# Shaping a minibinder against RNA polymerase subunit sigma-70

The target, sigma-70 (possibly a single domain of it): MTTEEVKKILKNASEAVRAYRLARDKANNYGEILSGGKGIRYDSDGGTHERKGNPVENAYCVLADYQTEAHELFVKMNEARQTAEKLIASVPDPAQREVLTRRYIIGERWEDIAVCMNFSARRIYQIHGYALKNISLNFTIHL

The starting binder, 88 residues long: SRREALERLKRIFRDNVSKSSPGSPLFQASNFAIRAAEEPDPAKRRELLARAERVLEEHPGDPQLQEHINPLRNFLRLARELDAEERR

Predicted structure:
């Protein structure tokens, strides 16, 4: 693998986490709105006359669709994370593993990583570059 | 429809069962939900729904279960509402 391919795999994990979290939060917010809309039951006013246009019944089906979409992204996130974590685990240096984990698994900004690890931003980028090269070598040599 | 929604949620629970350890709370709640969705006998179906609910109540701090709590609660709600409607 090239270092560009390694970086793409790691970025895919962080992007998958963000996509899942957005979809989860959308489903959870919608579900809270439905619950907060009070105790309107399925057999109330809106459910008896127009089966195809029942807003309450459609709303819970919409919730199930949001929840299904969030689950599909959850599965993709777990697969992408598992691949990324396997690559990160191949790096023997603890500082290199920490930079990658903070960036691609946790999702911290580069500036925050630098502050947390007490390094300059330039030094964090160097550590990141070394980490990508180590992964690239590990998965080329093992093939 | 509510039945269609239950079928979509059942797919989530099948994934949970395939990817969880058999003893885990997520496996147990998901498996009870699937069995309830496939149970034609109303009394057995209600018992399976109650067992799924008990798993949720007994493991309030389990992280994997908490990540899926809202789909499980939506399922339990829809299934109980359909069951109550049939008894009317």
């Amino acid at each position: 693998m090239t270092t560009e391919e390694v970086k793409k795999i790691l970025k895919n994990a962080s992007e998958a986490v963000r996509a899942y979290r957005l979809a989860r939060d959308k489903a959870n917010n919608y579900g809270e709105i439905l619950s907060g809309g009070k105790g309107i039951r399925y057999d109330s006013d809106g459910g008896t006359h127009e089966r195809k246009g029942n807003p309450v019944e459609n709303a819970y089906c919409v919730l199930a669709d949001y929840q299904t979409e969030a689950h599909e992204l959850f599965v993709k996130m777990n697969e992408a994370r598992q691949t990324a974590e396997k690559l990160i685990a191949s790096v023997p240096d603890p500082a290199q593993r920490e930079v990658l984990t903070r960036r691609y698994i946790i999702g911290e900004r580069w500036e925050d990583i630098a502050v947390c690890m007490n390094f300059s931003a330039r030094r964090i980028y160097q550590i990141h570059g070394y980490a990508l090269k180590n992964i690239s070598l590990n998965f080329t040599i093992h093939l | 429809s509510r039945r269609e929604a239950l079928e979509r949620l059942k797919r989530i629970f099948r994934d949970n069962v395939s990817k969880s350890s058999p003893g885990s709370p997520l496996f147990q709640a998901s498996n009870f939900a699937i069995r309830a969705a496939e149970e034609p006998d109303p009394a057995k179906r209600r018992e399976l729904l109650a067992r799924a609910e008990r798993v949720l109540e007994e493991h309030p701090g389990d992280p994997q279960l908490q990540e899926h709590i809202n789909p499980l609660r939506n399922f339990l709600r829809l299934a109980r509402e359909l069951d109550a409607e049939e008894r009317r």

The binder meets a helical surface of the target with its first and fourth helices. On helix 1, A5 and L9 rest against target C61 and A64, R8 forms a salt bridge with target D65, I12 lies across target Q67, T68 and H71, and D15 hydrogen-bonds to that histidine. Helix 4 runs from E67 and H68, beside target F74, through N70, P71 and N74, around target Q67, to R77 and L78 on target Y60.

Every structure and every verdict on binding here comes from prediction, and nothing has been measured. Mutations are always in the binder, and each design is built on and compared with the best so far, called the incumbent.

## Helices 1 and 4 along the target's central stretch

What happens to helix 4's hold with N70→L + L78→V?

Result: this design is expected to be a much weaker binder than the start. N70 hydrogen-bonds to target N28, whereas leucine can only lean against it, though the backbone bond to target Q67 survives. L78 lies against target Y60, which the shorter valine scarcely reaches. Either loss could be responsible.

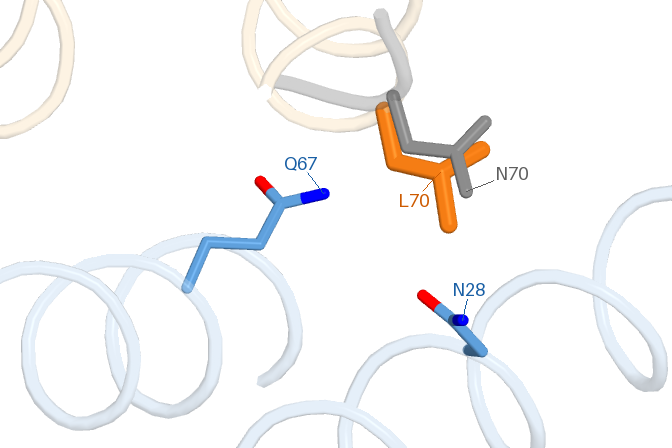
N70→L beside target N28 and Q67, with the old side chain gray, the new one orange and target residues blue. In every panel, a dashed line is a polar contact in that particular model; only those that persist from model to model count as bonds in the text.

How do two aromatic rings fare, in R8→Y + L78→F?

Result: expect a far weaker binder, with no reliable placement on the target. Tyrosine lacks the positive charge that pairs R8 with target D65, and phenylalanine needs more room than L78 beside target Y60. With no dependable structure, such explanations are inferences from the incumbent's contacts.

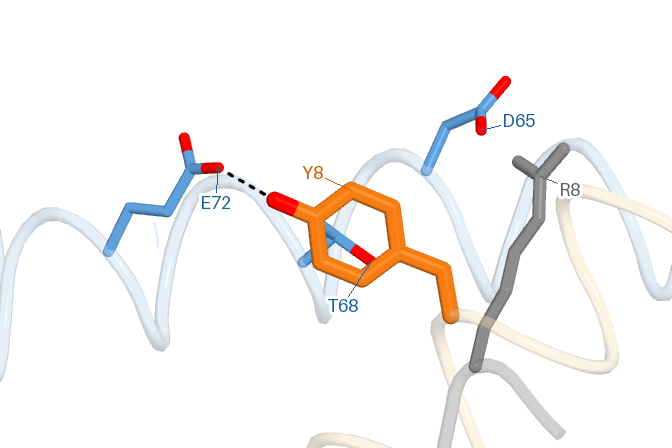
R8→Y with target D65, T68 and E72.

What about R2→S + N74→Y, one mutation on each helix?

Result: binding is predicted to be much weaker, and the binder's position becomes uncertain. R2 only grazes target E57 and C61, but N74 sits against target L63 and hydrogen-bonds to target Q67. A bulky ring in that central spot seems the likelier problem.

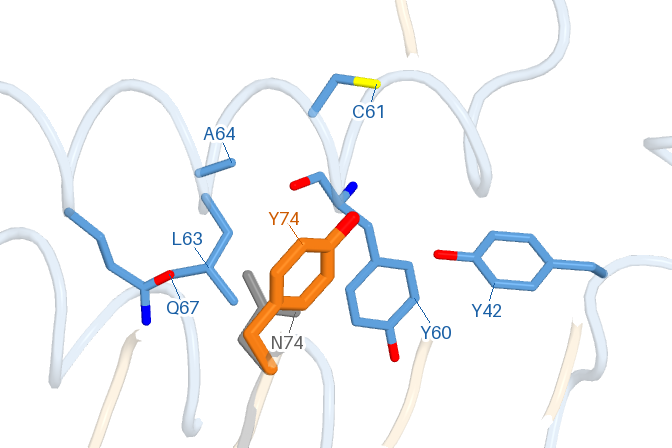
N74→Y laid onto the incumbent's pose, near target Y60, L63, A64 and Q67.

Where does R77→F + E85→N leave us?

Result: the design is expected to bind about as well as the incumbent, which stays. R77's hydrogen bond and packing with target Y60 give way to a phenylalanine against target L34 and S35, while position 85, previously free, brushes target Y42 and N54. The binder shifts: R8, L9 and N70 gain packing against target T68, Y60 and N28 respectively, and I12 leaves target T68. Gains and losses appear to cancel.

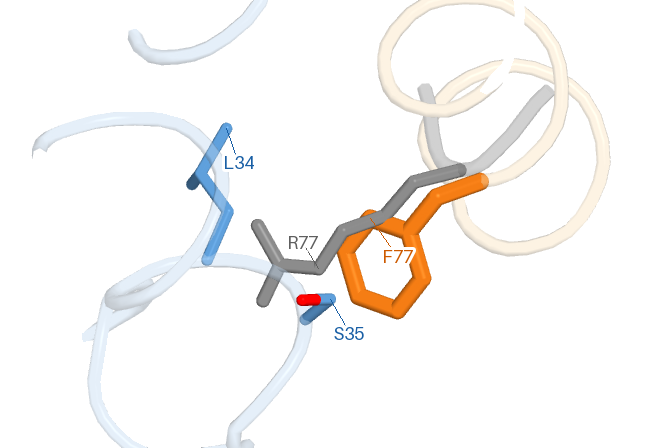
R77→F by target L34 and S35, with the old binder laid onto the new pose.

## Helix 1 opposite target A64, D65 and H71

What follows from R2→E + L9→T?

Result: a much weaker binder is expected, and no clear docking emerges. Glutamate puts a negative charge near target E57, where R2 offers a positive one. Threonine is shorter and more polar than L9, so it probably covers target A64 poorly.

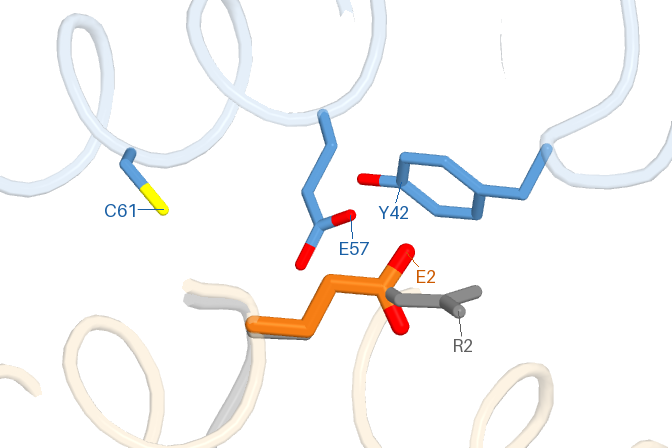
R2→E overlaid on the incumbent's pose, with target Y42, E57 and C61.

Suppose the pair is R8→Y + I12→L. What would you predict?

Result: the expected binding is far weaker, without a trustworthy pose. Tyrosine again removes the charge facing target D65. Leucine matches I12 in size but branches differently, which may alter the fit against target Q67, T68 and H71. We cannot tell whether it would be tolerated alone.

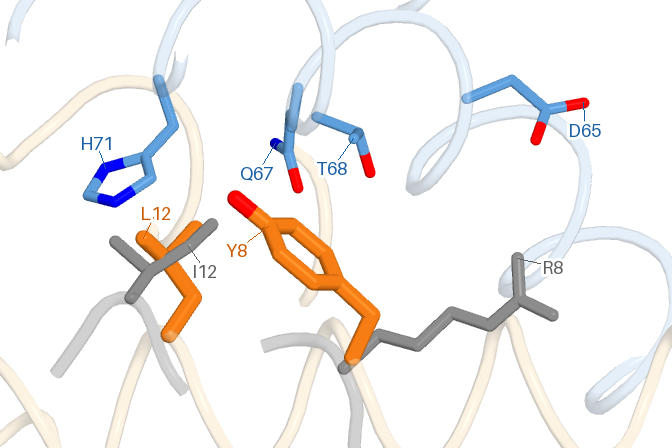
R8→Y + I12→L opposite target D65, Q67, T68 and H71.

How does the binder respond when two arginines turn hydrophobic, in R8→V + R77→I?

Result: it is expected to be much weaker and cannot be placed with confidence. Valine cannot form R8's salt bridge to target D65, nor isoleucine R77's hydrogen bond to target Y60. Since an earlier design gives up R77 at no net cost, suspicion leans toward position 8, although both replacements are also poorer helix formers than arginine.

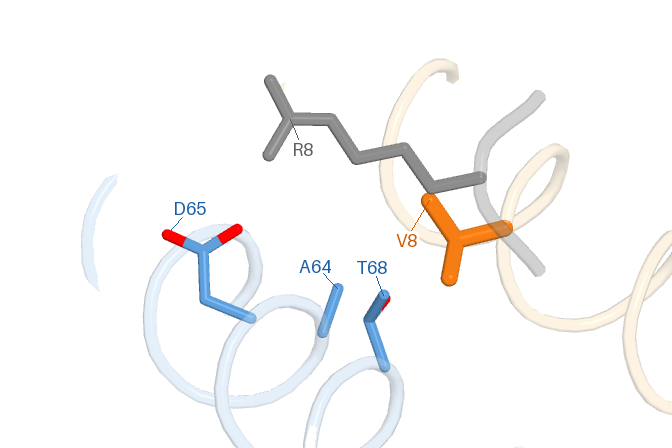
R8→V near target A64, D65 and T68.

What does I12→K + R88→L do?

Result: it gives a far weaker predicted binder with no settled position. R88, at the chain's end, has no lasting contact with the target, which points toward position 12. Lysine there brings a charge to the place where isoleucine covers target Q67, T68 and H71, and shielding a charge from water is costly.

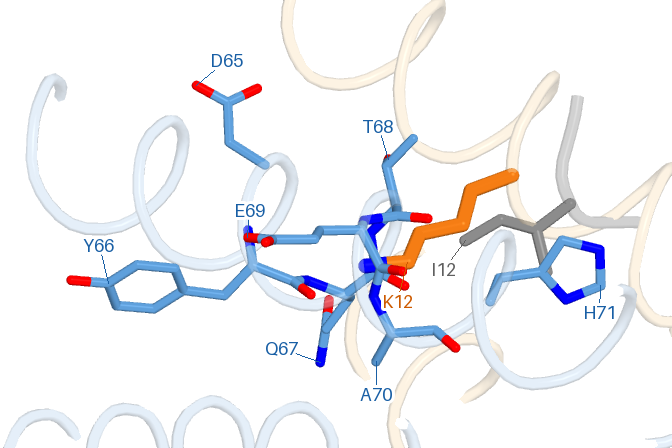
I12→K placed on the incumbent's pose, with target residues including Q67, T68 and H71.

And L9→F + N74→L, in the middle of the interface?

Result: this too is expected to be a much weaker binder, its docking unresolved. Phenylalanine may be too large for the space L9 fills against target A64. Leucine at 74 could still meet target L63, but its side chain cannot hydrogen-bond to target Q67. Extra hydrophobic surface is evidently no guarantee of fit.

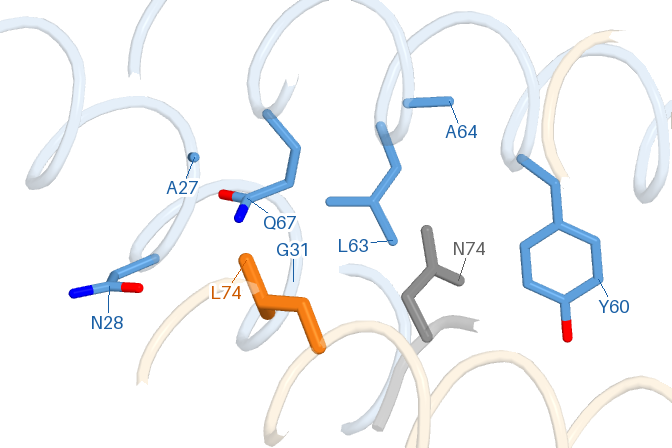
N74→L among target residues including N28, L63 and Q67.

## Helices 2 and 3, behind the interface

What comes of L26→V + L56→I?

Result: the design is expected to be a stronger binder, and it becomes the incumbent. Neither position 26 in helix 2 nor position 56 in helix 3 touches the target steadily, before or after, so the contacts do not explain the gain. The binder's own packing may be involved. Both mutations carry forward.

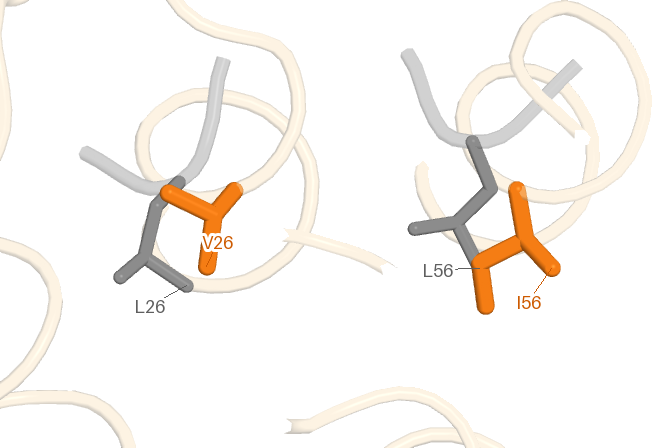
L26→V + L56→I, with no target residue close enough to draw.

## The packing surface from target Y60 to H71

How does the new incumbent take I12→Q + P71→L?

Result: predicted binding is much weaker, and the pose is in doubt. I12 now lies against target Q67 and H71, with P71 also touching that glutamine. The mutations make one of these binder positions polar and the other larger, and removing proline may also reshape helix 4.

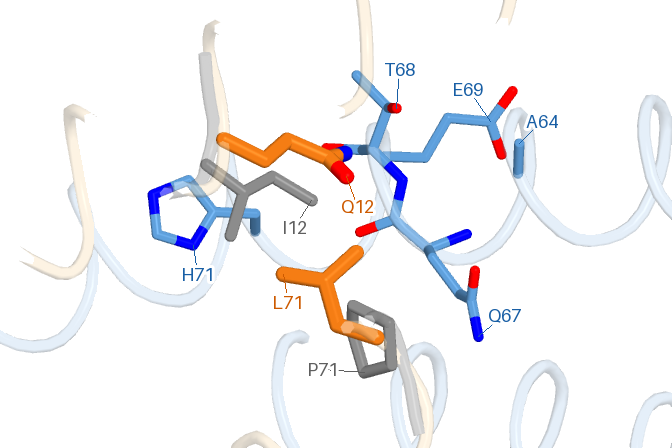
I12→Q + P71→L laid onto the incumbent's pose, near target Q67, T68 and H71.

What do you make of I12→N + L78→Y?

Result: a far weaker binder is expected, with no convincing complex. Asparagine is polar and a poor helix former, so it is an unlikely substitute for isoleucine against target Q67 and H71. Tyrosine may also crowd target Y60, where L78 fits.

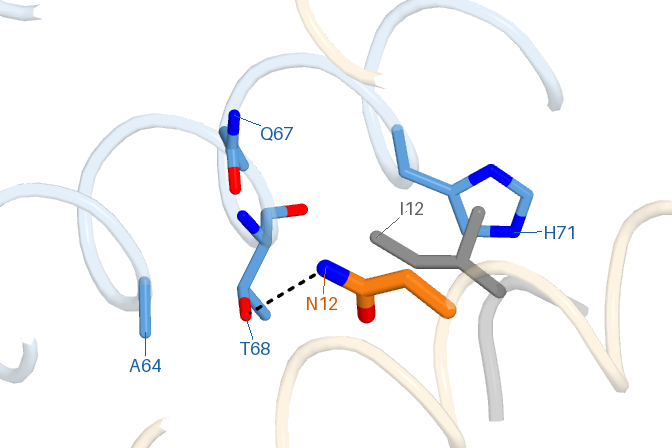
I12→N facing target A64, Q67, T68 and H71.

What if the same positions stay hydrophobic, as in I12→F + L78→V?

Result: the design is again expected to be much weaker, and its placement is unreliable. Phenylalanine adds bulk against target Q67 and H71, while valine shortens the reach toward target Y60. Shape seems to matter at one or both positions, beyond hydrophobicity alone.

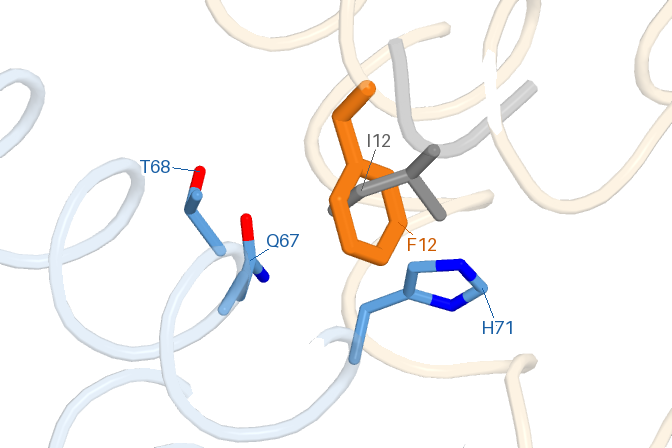
I12→F beside target Q67, T68 and H71.

Which way does L9→Q + R77→V move things?

Result: toward much weaker predicted binding, with no dependable pose. Glutamine puts an amide where L9 meets the methyl group of target A64, and valine probably falls short of target Y60, on which R77 rests. The two effects cannot be separated.

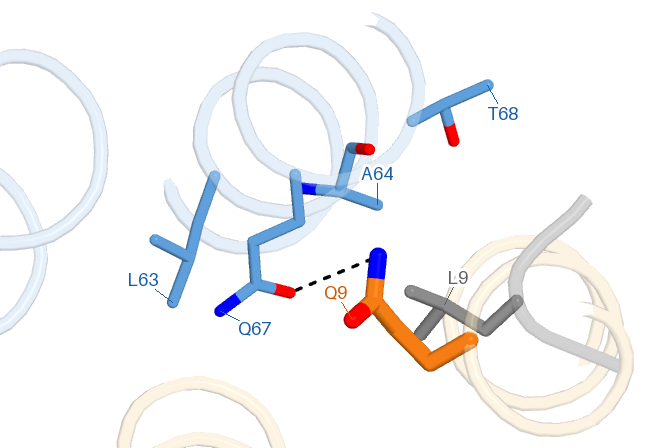
L9→Q with target L63, A64, Q67 and T68.

What is the effect of adding one negative charge and removing another, in I12→E + E85→Q?

Result: expect a far weaker binder, with no well-defined position. E85 lies near the similarly charged target E57, so glutamine might relieve some repulsion. Any benefit is apparently outweighed by putting a carboxylate where I12 meets target Q67 and H71.

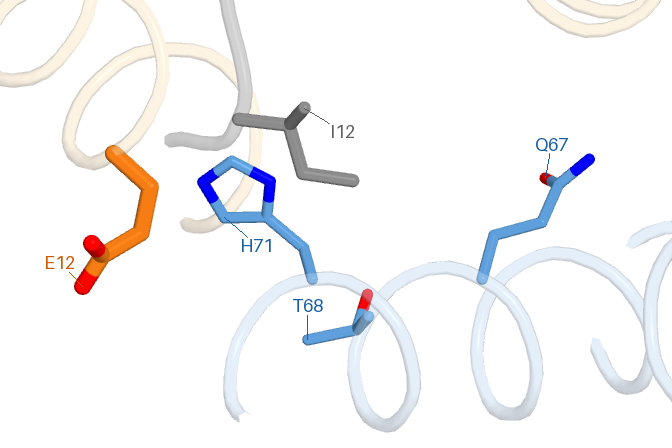
I12→E overlaid on the incumbent's pose, by target Q67, T68 and H71.

## Along helix 4 and the edges of the site

How does K19→G + E67→P compare?

Result: expected binding is about unchanged, and the incumbent stays. Glycine loses K19's faint touch on target V75. Proline keeps E67's contact with target F74 but gives up its salt bridge to target R24 and its hydrogen bond and packing with target Y20. These edge contacts may be worth little, or something else in the pair compensates.

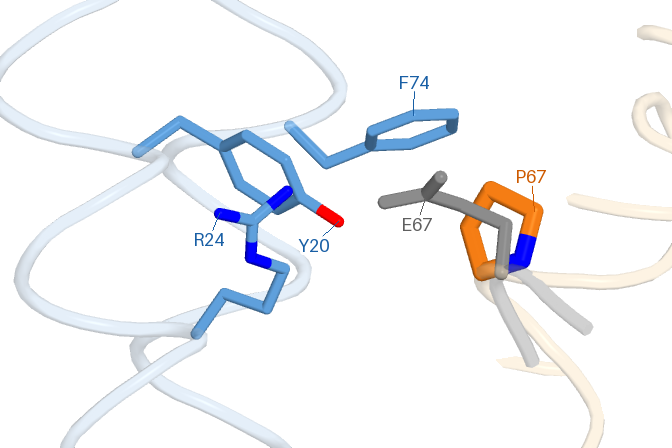
E67→P near target Y20, R24 and F74.

What happens when helix 4 sheds two charges, in R73→Q + E81→A?

Result: this is expected to be a stronger binder, and it takes over as incumbent with both mutations. Position 73 has no steady target contact either way. E81 only skims target E57, whereas alanine settles against target I40, so trading an acid near another acid for a small hydrophobic contact plausibly helps, though neither mutation is tested alone.

The binder also shifts. L6 gains contact with target Y60, L9 reaches target L63, and E67 leaves target Y20 and forms a salt bridge with target R81. R2 loses a salt bridge to target E57 that it makes in the previous incumbent.

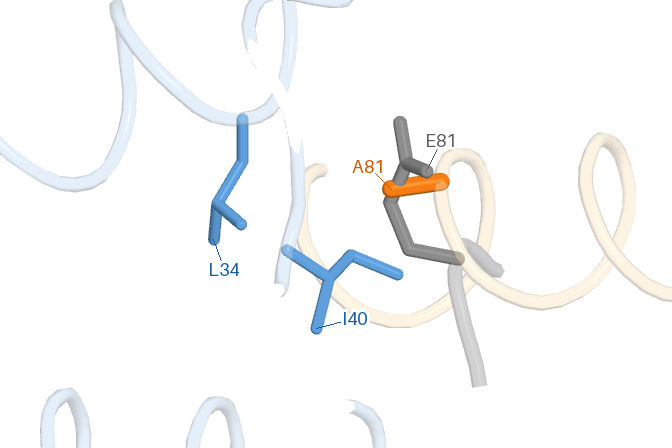
E81→A by target L34 and I40, with the old binder laid onto the new pose.

From this pose, what does I12→N + R77→N bring?

Result: a much weaker binder is predicted, with its docking uncertain. I12 still covers target Q67 and H71 in the incumbent, and R77 now lies against target G31. Short, polar asparagines probably preserve neither contact well and may unsettle both helices.

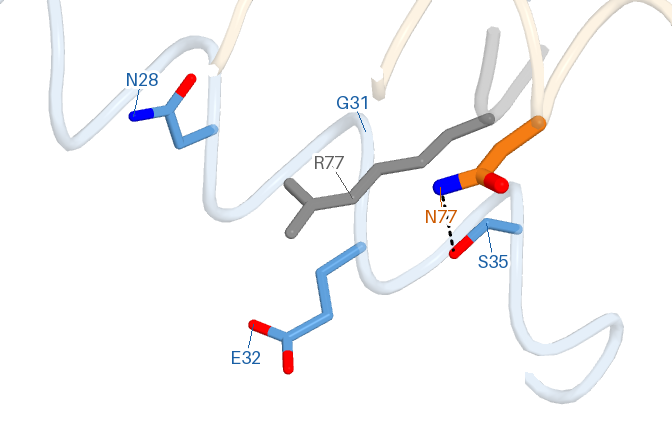
R77→N with target N28, G31, E32 and S35.

## The whole interface

The best design carries L26→V + L56→I + R73→Q + E81→A. It is expected to be a far stronger binder than the start, and its interface is confidently predicted.

Its sequence: SRREALERLKRIFRDNVSKSSPGSPVFQASNFAIRAAEEPDPAKRRELLARAERVIEEHPGDPQLQEHINPLQNFLRLARALDAEERR

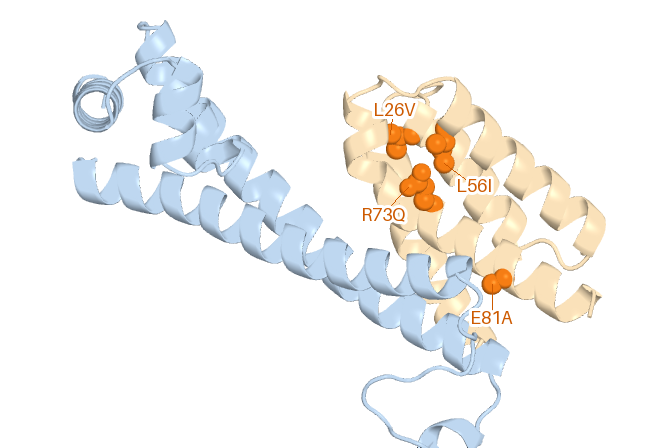
The whole final complex, with the target pale blue, the binder pale orange and side chains that differ from the start as orange spheres.

So what does this target want? On helix 1, the predictions favor isoleucine at 12 against target Q67 and H71, leucine at 9 against target L63, A64 and Q67, and arginine at 8 opposite target D65. On helix 4, they favor asparagines at 70 and 74, both now hydrogen-bonded to target N28, and leucine at 78 among target L34, A59, Y60 and L63. Binder L6, A81 and L82 extend that hydrophobic patch around target Y60 and I40. Because mutations come in pairs, these preferences are inferred, with the firmest evidence at position 12.

The predictions argue against charged or polar residues at 12, resizing the leucines at 9 and 78, removing the charge at 8, and replacing the two asparagines with larger, more hydrophobic side chains. They leave more freedom at binder positions 19, 67 and 85, and at 77 when phenylalanine finds other contacts. Overall, they favor keeping the central side chains and making modest changes behind them and at the rim, including a small, uncharged residue facing target I40.